An antibody approaching this site on Acinetobacter chorismate mutase faced a mixed chemical surface. Helices displayed glutamates and arginines beside hydrophobic side chains, while a nearby stretch of alanines and prolines offered little polar chemistry beyond its backbone. The problem was to cover the nonpolar patches while compensating the charged groups for any water they lost.

Target sequence: MTHQKCNSLAEVRQQIDQIDRALIELVAARQAYVDQAVAFKSSRAEAPAPQRVEQVIAQVRQHAEAFSADADLVEKLYRQMIQHFIERELEHLPD

Starting antibody Fv: VH: QVQLVQSGAEVKKPGASVKVSCKAFGYTFNFPVIHWVRQAPGQGLEWVGWIYINKGKTNYAQKFQGRVTMTRDTSISTAYMELSRLRSDDTAVYYCARLEITRPRLDIWGQGTMVTVSS VL: DIQMTQSPSSVSASVGDRVTIACRASESVESKLNWYQQRPGKAPQLLIYAANFLHSGVPSRFSGSGSGTDFTLTINSLQPEDFATYYCQQLNLRRSTFGGGTKLEIK

Here is the predicted structure of the unmutated complex.
């Protein structure tokens, strides 16, 4: 997929800024569904199953390749995001 | 390269306390949870508990409730385990280990700290 | 807490042999089961996480299988460096339990 060719640094930054806004909207949407998933777990303390985490990582790497994005970068971002949600779950474990 | 370096060996009398430290080293420093595991001479591994370094939340094996306290100093990326009212069967090597949360495993271990409780 | 039972407690084998070690949980741990190798005087080293995922740098002669309550570590074509003690571990976000260990000795 060919992206728009820019004629200045200012135009490049404007395109990135628009993309960043859309990206954050999608992150918020993803978070909302992750929050819903918590209600279906039989234990409030359960992290995602390791197999599910690896499945998600494999899927997003495949998407990254299909869209000509850096698959290693995408994996790093997703593992950080997943780690954040697991840490939040850990903080809310009953004593 | 990430490493966990523990404090040196300790010899204690019954009834005393011991505090073991576990300092994390590496350019990428991300140790959200440290587990403590002990091993008596000639015996298997026994889980003691964990501490979430960032917030200080802990969870202990039932056997150690009331005798173990895990703390941390986030400014120097160091976890601590203190075991009180020592008895001879607390003689063991005490290990700290890092939990990698998204691949749930203890992937990096400290070298171990021998604690000897002499009767 | 969940009890983890390993069998056998020890096994004698020769270089080149295939060895299978079993680990059984008192209740389902799903696939939240890790395997560690410990050589005398050393800290444990991770081999396998989540039942069957090989840790980076671990030789392919090691493999894990199972889910629920019954798990197996298999070592194909034993090498001299494989004579050690092996531990299974259930590990969830809240708690952990180790098996009693299996000592693998040279015949």

All structures and effects on binding described here were computed, not measured. Residues are numbered sequentially along each chain, with antibody positions marked heavy or light. Each step was compared with the parent sequence, the best design up to that point.

## Step 1: heavy I101L and light A51L

Heavy I101, in CDR-H3, lay against target I86 and E87, whereas light A51, in CDR-L2, had no persistent partner. Changing both to leucine was predicted to improve binding, and the variant became the parent sequence. Heavy L101 additionally reached target Q83, light L51 grazed target Q51, and heavy N54 gained a hydrogen bond to target E87. Fuller packing may have helped, though this step did not separate the substitutions.

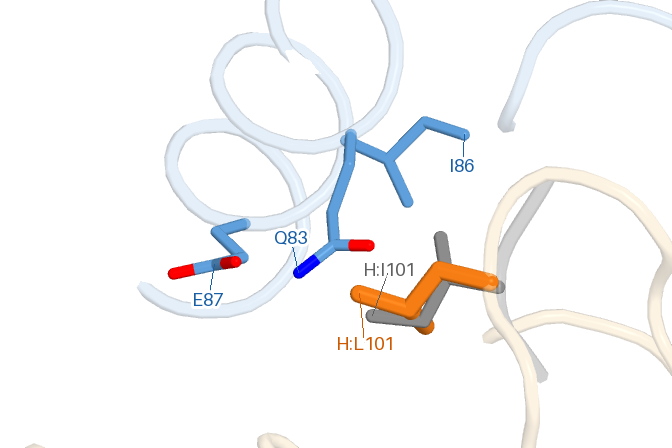
Heavy I101L beside target Q83, I86 and E87, with the old side chain gray, the new one orange and target residues blue. Each close-up shows one of several predicted models, with close polar atoms joined by dashes; the text follows the consensus of the predictions, so the two can differ.

## Step 2: heavy N54K and light S31D

Heavy N54, in CDR-H2, hydrogen-bonded to target E87, and light S31, in CDR-L1, only brushed target Q51. The pair of substitutions was predicted to be beneficial and was kept. Heavy K54 formed a salt bridge with target E87, while light D31 settled against target A49, P50 and Q51, hydrogen-bonding to the Q51 backbone. Either the charge pairing or the backbone anchor could have been responsible.

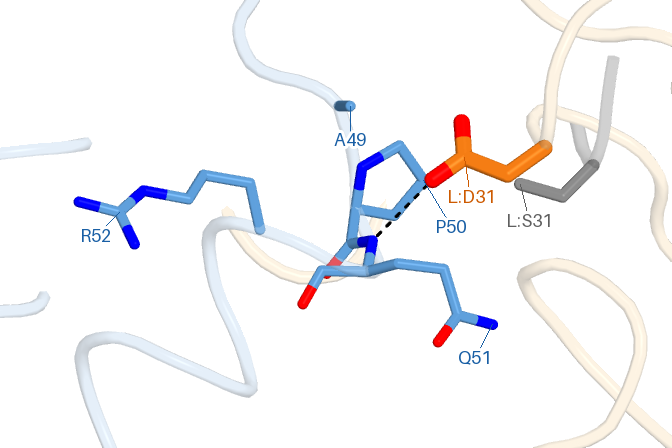
Light S31D with target A49, P50, Q51 and R52.

## Step 3: heavy Y52N/R103Q

Heavy Y52, in CDR-H2, covered target E87, L90 and E91 and hydrogen-bonded to both glutamates. Heavy R103, in CDR-H3, formed a salt bridge with target E75 while lying against the like-charged R79. Replacing both was predicted to impair binding severely. No reliable binding geometry emerged, so blaming the lost ring or charge remained conjecture.

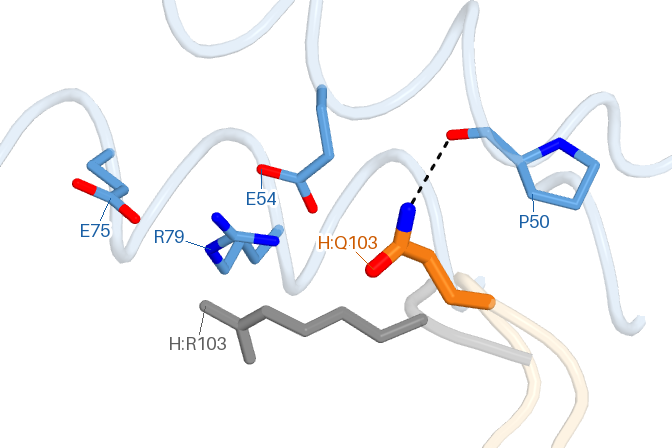
Heavy R103Q with target P50, E54, E75 and R79.

## Step 4: light K32Y/N52S

In the unchanged parent sequence, light K32 of CDR-L1 rested on target P50, and light N52 of CDR-L2 hydrogen-bonded to target Q51. This combination was predicted to be deleterious. The tyrosine retained P50 and bonded to the backbone of target A47, but the serine scarcely reached Q51, and light R94 lost its bond to the target P94 backbone. Those losses may have outweighed the gain.

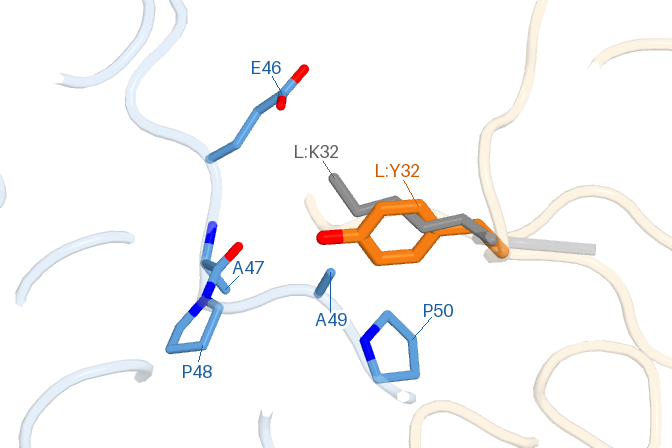
Light K32Y beside target residues E46 through P50.

## Step 5: light L51A

Light L51, in glancing contact with target Q51, was returned to alanine. The reversal was predicted to impair binding, so leucine stayed. Alanine made no lasting contact. This isolated a contribution from the leucine, although so faint a contact hardly explained it.

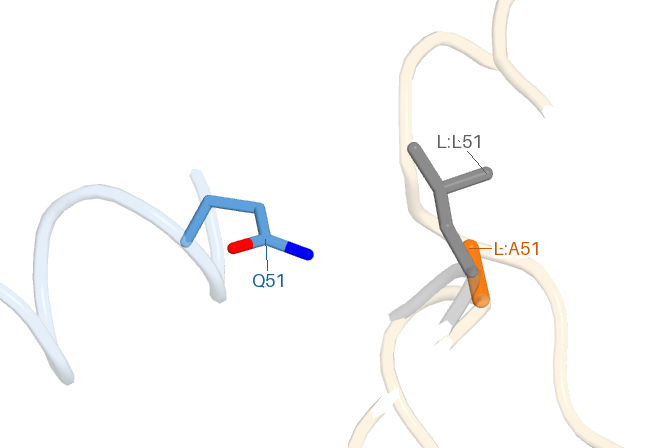
Light L51A near target Q51.

## Step 6: light D31Y/K32V

Light D31 lay along target A49 to Q51 and held the Q51 backbone, while light K32 touched target P50. Together the substitutions were predicted to be highly damaging. The tyrosine lay instead on target A45 and E46, and the valine remained on P50. Light N52 lost its bond to target Q51, and light L93 gained a backbone bond to target A45, suggesting a shift into a less favorable position.

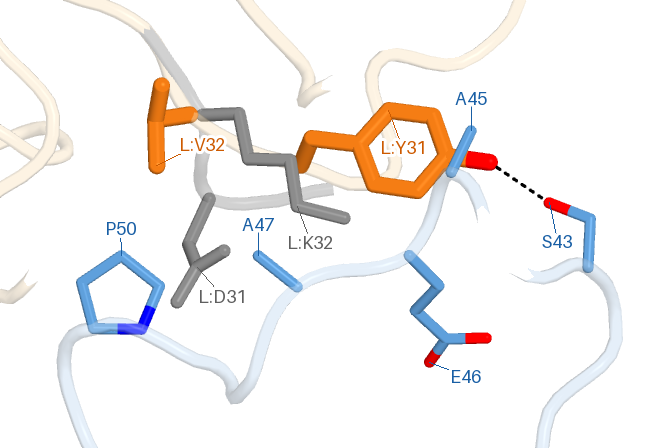
Light D31Y/K32V near target A45, E46, A47 and P50, with the parent antibody superimposed on the new pose.

## Step 7: light K32V

The lysine resting on target P50 was now changed to valine alone. Even singly, the substitution was predicted to impair binding greatly. Valine still touched P50, but light D31 lost its bond to the target Q51 backbone, and contacts appeared elsewhere with target E46, A47 and P48. Lysine's reach or charge may have kept CDR-L1 aligned, and its loss could account for much of step 6.

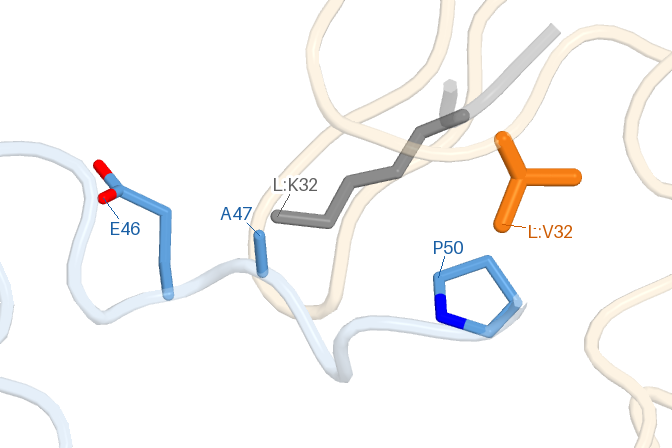
Light K32V with target E46, A47 and P50.

## Step 8: heavy Y52F and light N52D

These conservative substitutions removed the heavy Y52 hydroxyl that bonded to target E87 and E91 and placed a charge on light N52, a partner of target Q51. They were predicted to be deleterious. Phenylalanine preserved the packing but neither hydrogen bond, whereas aspartate still bonded to Q51. The missing hydroxyl was the likelier cause, although the added charge could not be excluded.

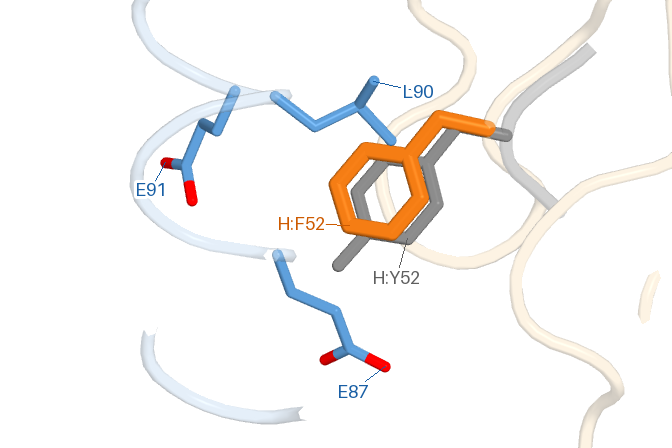
Heavy Y52F with target E87, L90 and E91.

## Step 9: light D31Q

Longer, neutral glutamine replaced the aspartate that contacted target A49, P50 and Q51. This was predicted to impair binding. Glutamine touched only Q51, without the backbone hydrogen bond, and light N52 also lost its bond to that residue. The short carboxylate apparently fitted this spot better.

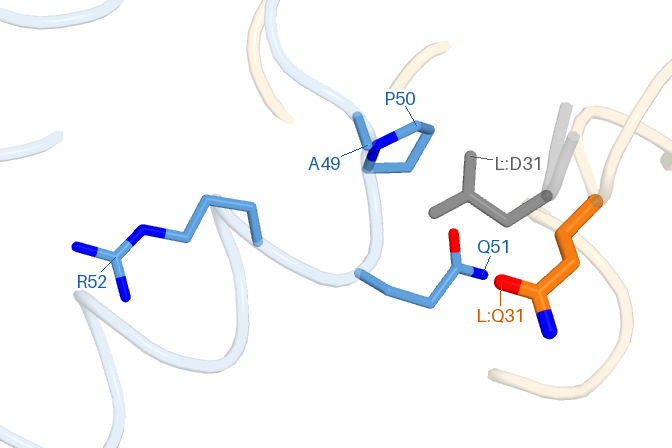
Light D31Q beside target A49, P50, Q51 and R52.

## Step 10: heavy L101I and light L93W

Heavy L101 spanned target Q83, I86 and E87, and light L93, in CDR-L3, nestled among target A47, I86, E89, L90 and L93. The double substitution was predicted to be damaging. Isoleucine gave up target E87, tryptophan lost target E89 and L93, and heavy K57 lost a bond to the target E91 backbone. Leucine's shape probably fitted better at one or both positions.

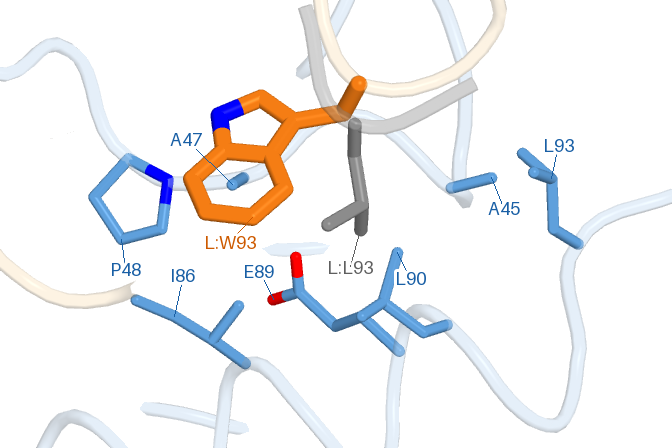
Light L93W with target A47, I86, E89, L90 and L93.

## Step 11: light K32Y/L51A

Light K32, on target P50, and light L51, at the edge of target Q51, were changed together. The result was predicted to be strongly deleterious. Tyrosine touched target A49 and P50 and again bonded to the A47 backbone, while alanine had no stable partner. Light E30 no longer sat near the like-charged target E46. These seemingly mild changes did not explain the size of the penalty.

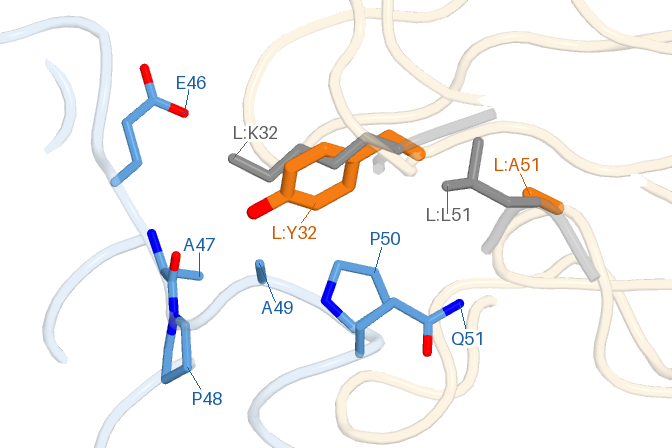
Light K32Y/L51A alongside target residues E46 through Q51.

## Step 12: heavy Y52D and light K32W

Aspartate replaced the tyrosine covering target E87, L90 and E91, and tryptophan replaced the lysine on target P50. Binding was predicted to be severely impaired, and the complex could not be modelled with confidence. A carboxylate facing two glutamates would be expected to repel them, but the tryptophan may also have contributed.

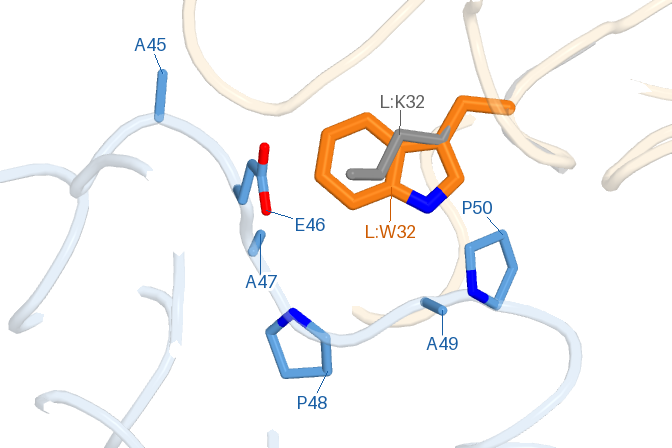
Light K32W near target residues A45 through P50, with the variant superimposed on the parent's pose.

## Step 13: heavy R103F and light F53E

Heavy R103 paired with target E75 and leaned on R79, while light F53, in CDR-L2, covered target Q51 and E54. Substituting both was predicted to be very damaging. Heavy F103 lay instead on target A49 and P50, light E53 made no sustained contact, and heavy T102 lost its hold on target R79. The broken salt bridge, repulsion from target E54, or both may have displaced the antibody.

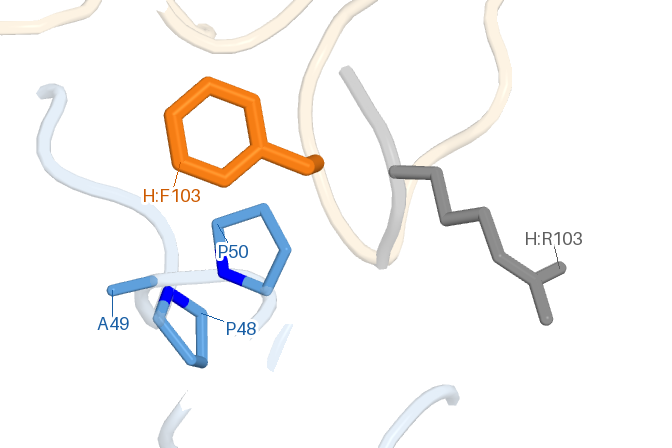
Heavy R103F near target P48, A49 and P50, with the parent antibody superimposed on the new pose.

## Step 14: light D31L

Nonpolar leucine took the place of the aspartate lying along target A49 to Q51. The substitution was predicted to be deleterious. Leucine touched only Q51, hydrogen-bonding to it through its own backbone. Light N52 lost its bond to target Q51, and light L93 left target I86. As with glutamine, a larger neutral side chain seemed unable to maintain the surrounding polar network.

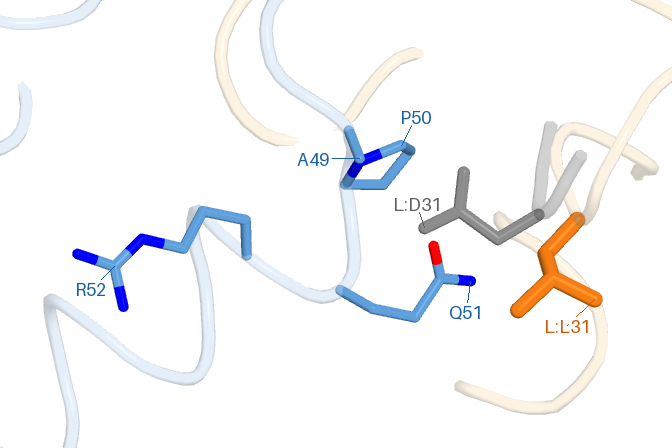
Light D31L with target A49, P50, Q51 and R52.

## Step 15: heavy P104L

In the parent sequence, still that of step 2, heavy P104 of CDR-H3 sat against target P50. Leucine here was predicted to be advantageous and was retained. It covered both target P48 and P50. Light K32 bonded to the target P48 backbone, light L93 also reached P48, and heavy N30 bonded to target Q83, although light Y49 lost its hydrogen bond to target E54. Greater nonpolar reach or a freer backbone may have improved the fit.

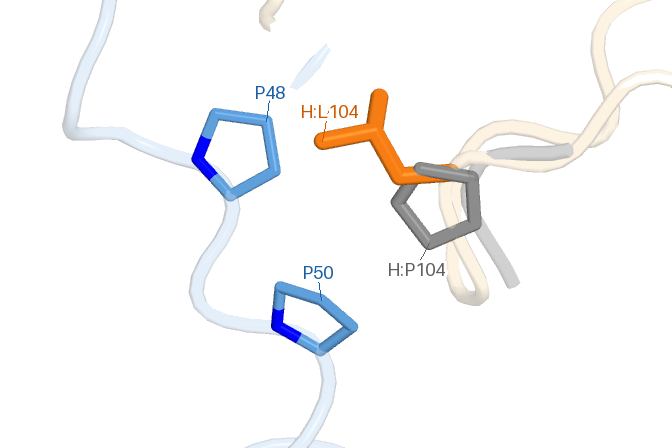
Heavy P104L with target P48 and P50.

## The preferred design and the demands of the site

The best design combined heavy N54K/I101L/P104L with light S31D/A51L, a set predicted to improve binding greatly over the start.

Final sequence: VH: QVQLVQSGAEVKKPGASVKVSCKAFGYTFNFPVIHWVRQAPGQGLEWVGWIYIKKGKTNYAQKFQGRVTMTRDTSISTAYMELSRLRSDDTAVYYCARLELTRLRLDIWGQGTMVTVSS VL: DIQMTQSPSSVSASVGDRVTIACRASESVEDKLNWYQQRPGKAPQLLIYALNFLHSGVPSRFSGSGSGTDFTLTINSLQPEDFATYYCQQLNLRRSTFGGGTKLEIK

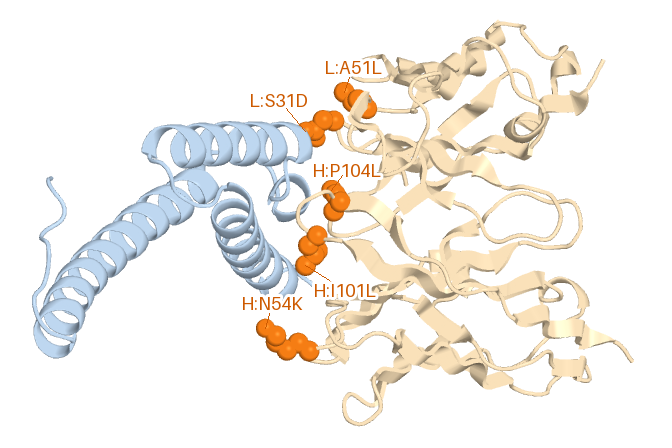
The whole final complex, with the target pale blue, the antibody pale orange and side chains that differ from the start as orange spheres.

Along the acidic face formed by target E87 and E91, the predictions favored hydrogen-bond donors and positive charge: tyrosine at heavy 52, with lysines at heavy 54 and 55 forming salt bridges in the final model. Arginine at heavy 103 likewise paired with target E54 and E75. Heavy W50, heavy L101 and light L93 covered the hydrophobic patch at target I86 and L90. None of these positions was varied alone, so their individual roles remained inferences.

The clearest preferences lay opposite target P48 to Q51, where single substitutions favored aspartate at light 31, lysine at light 32, and leucines at light 51 and heavy 104. The predictions argued against larger neutral residues at light 31 and valine at light 32. On the weaker evidence of paired substitutions, they also disfavored aromatics at light 32, tryptophan at light 93, removal of the heavy Y52 hydroxyl or heavy R103 charge, and new carboxylates facing the target's glutamates.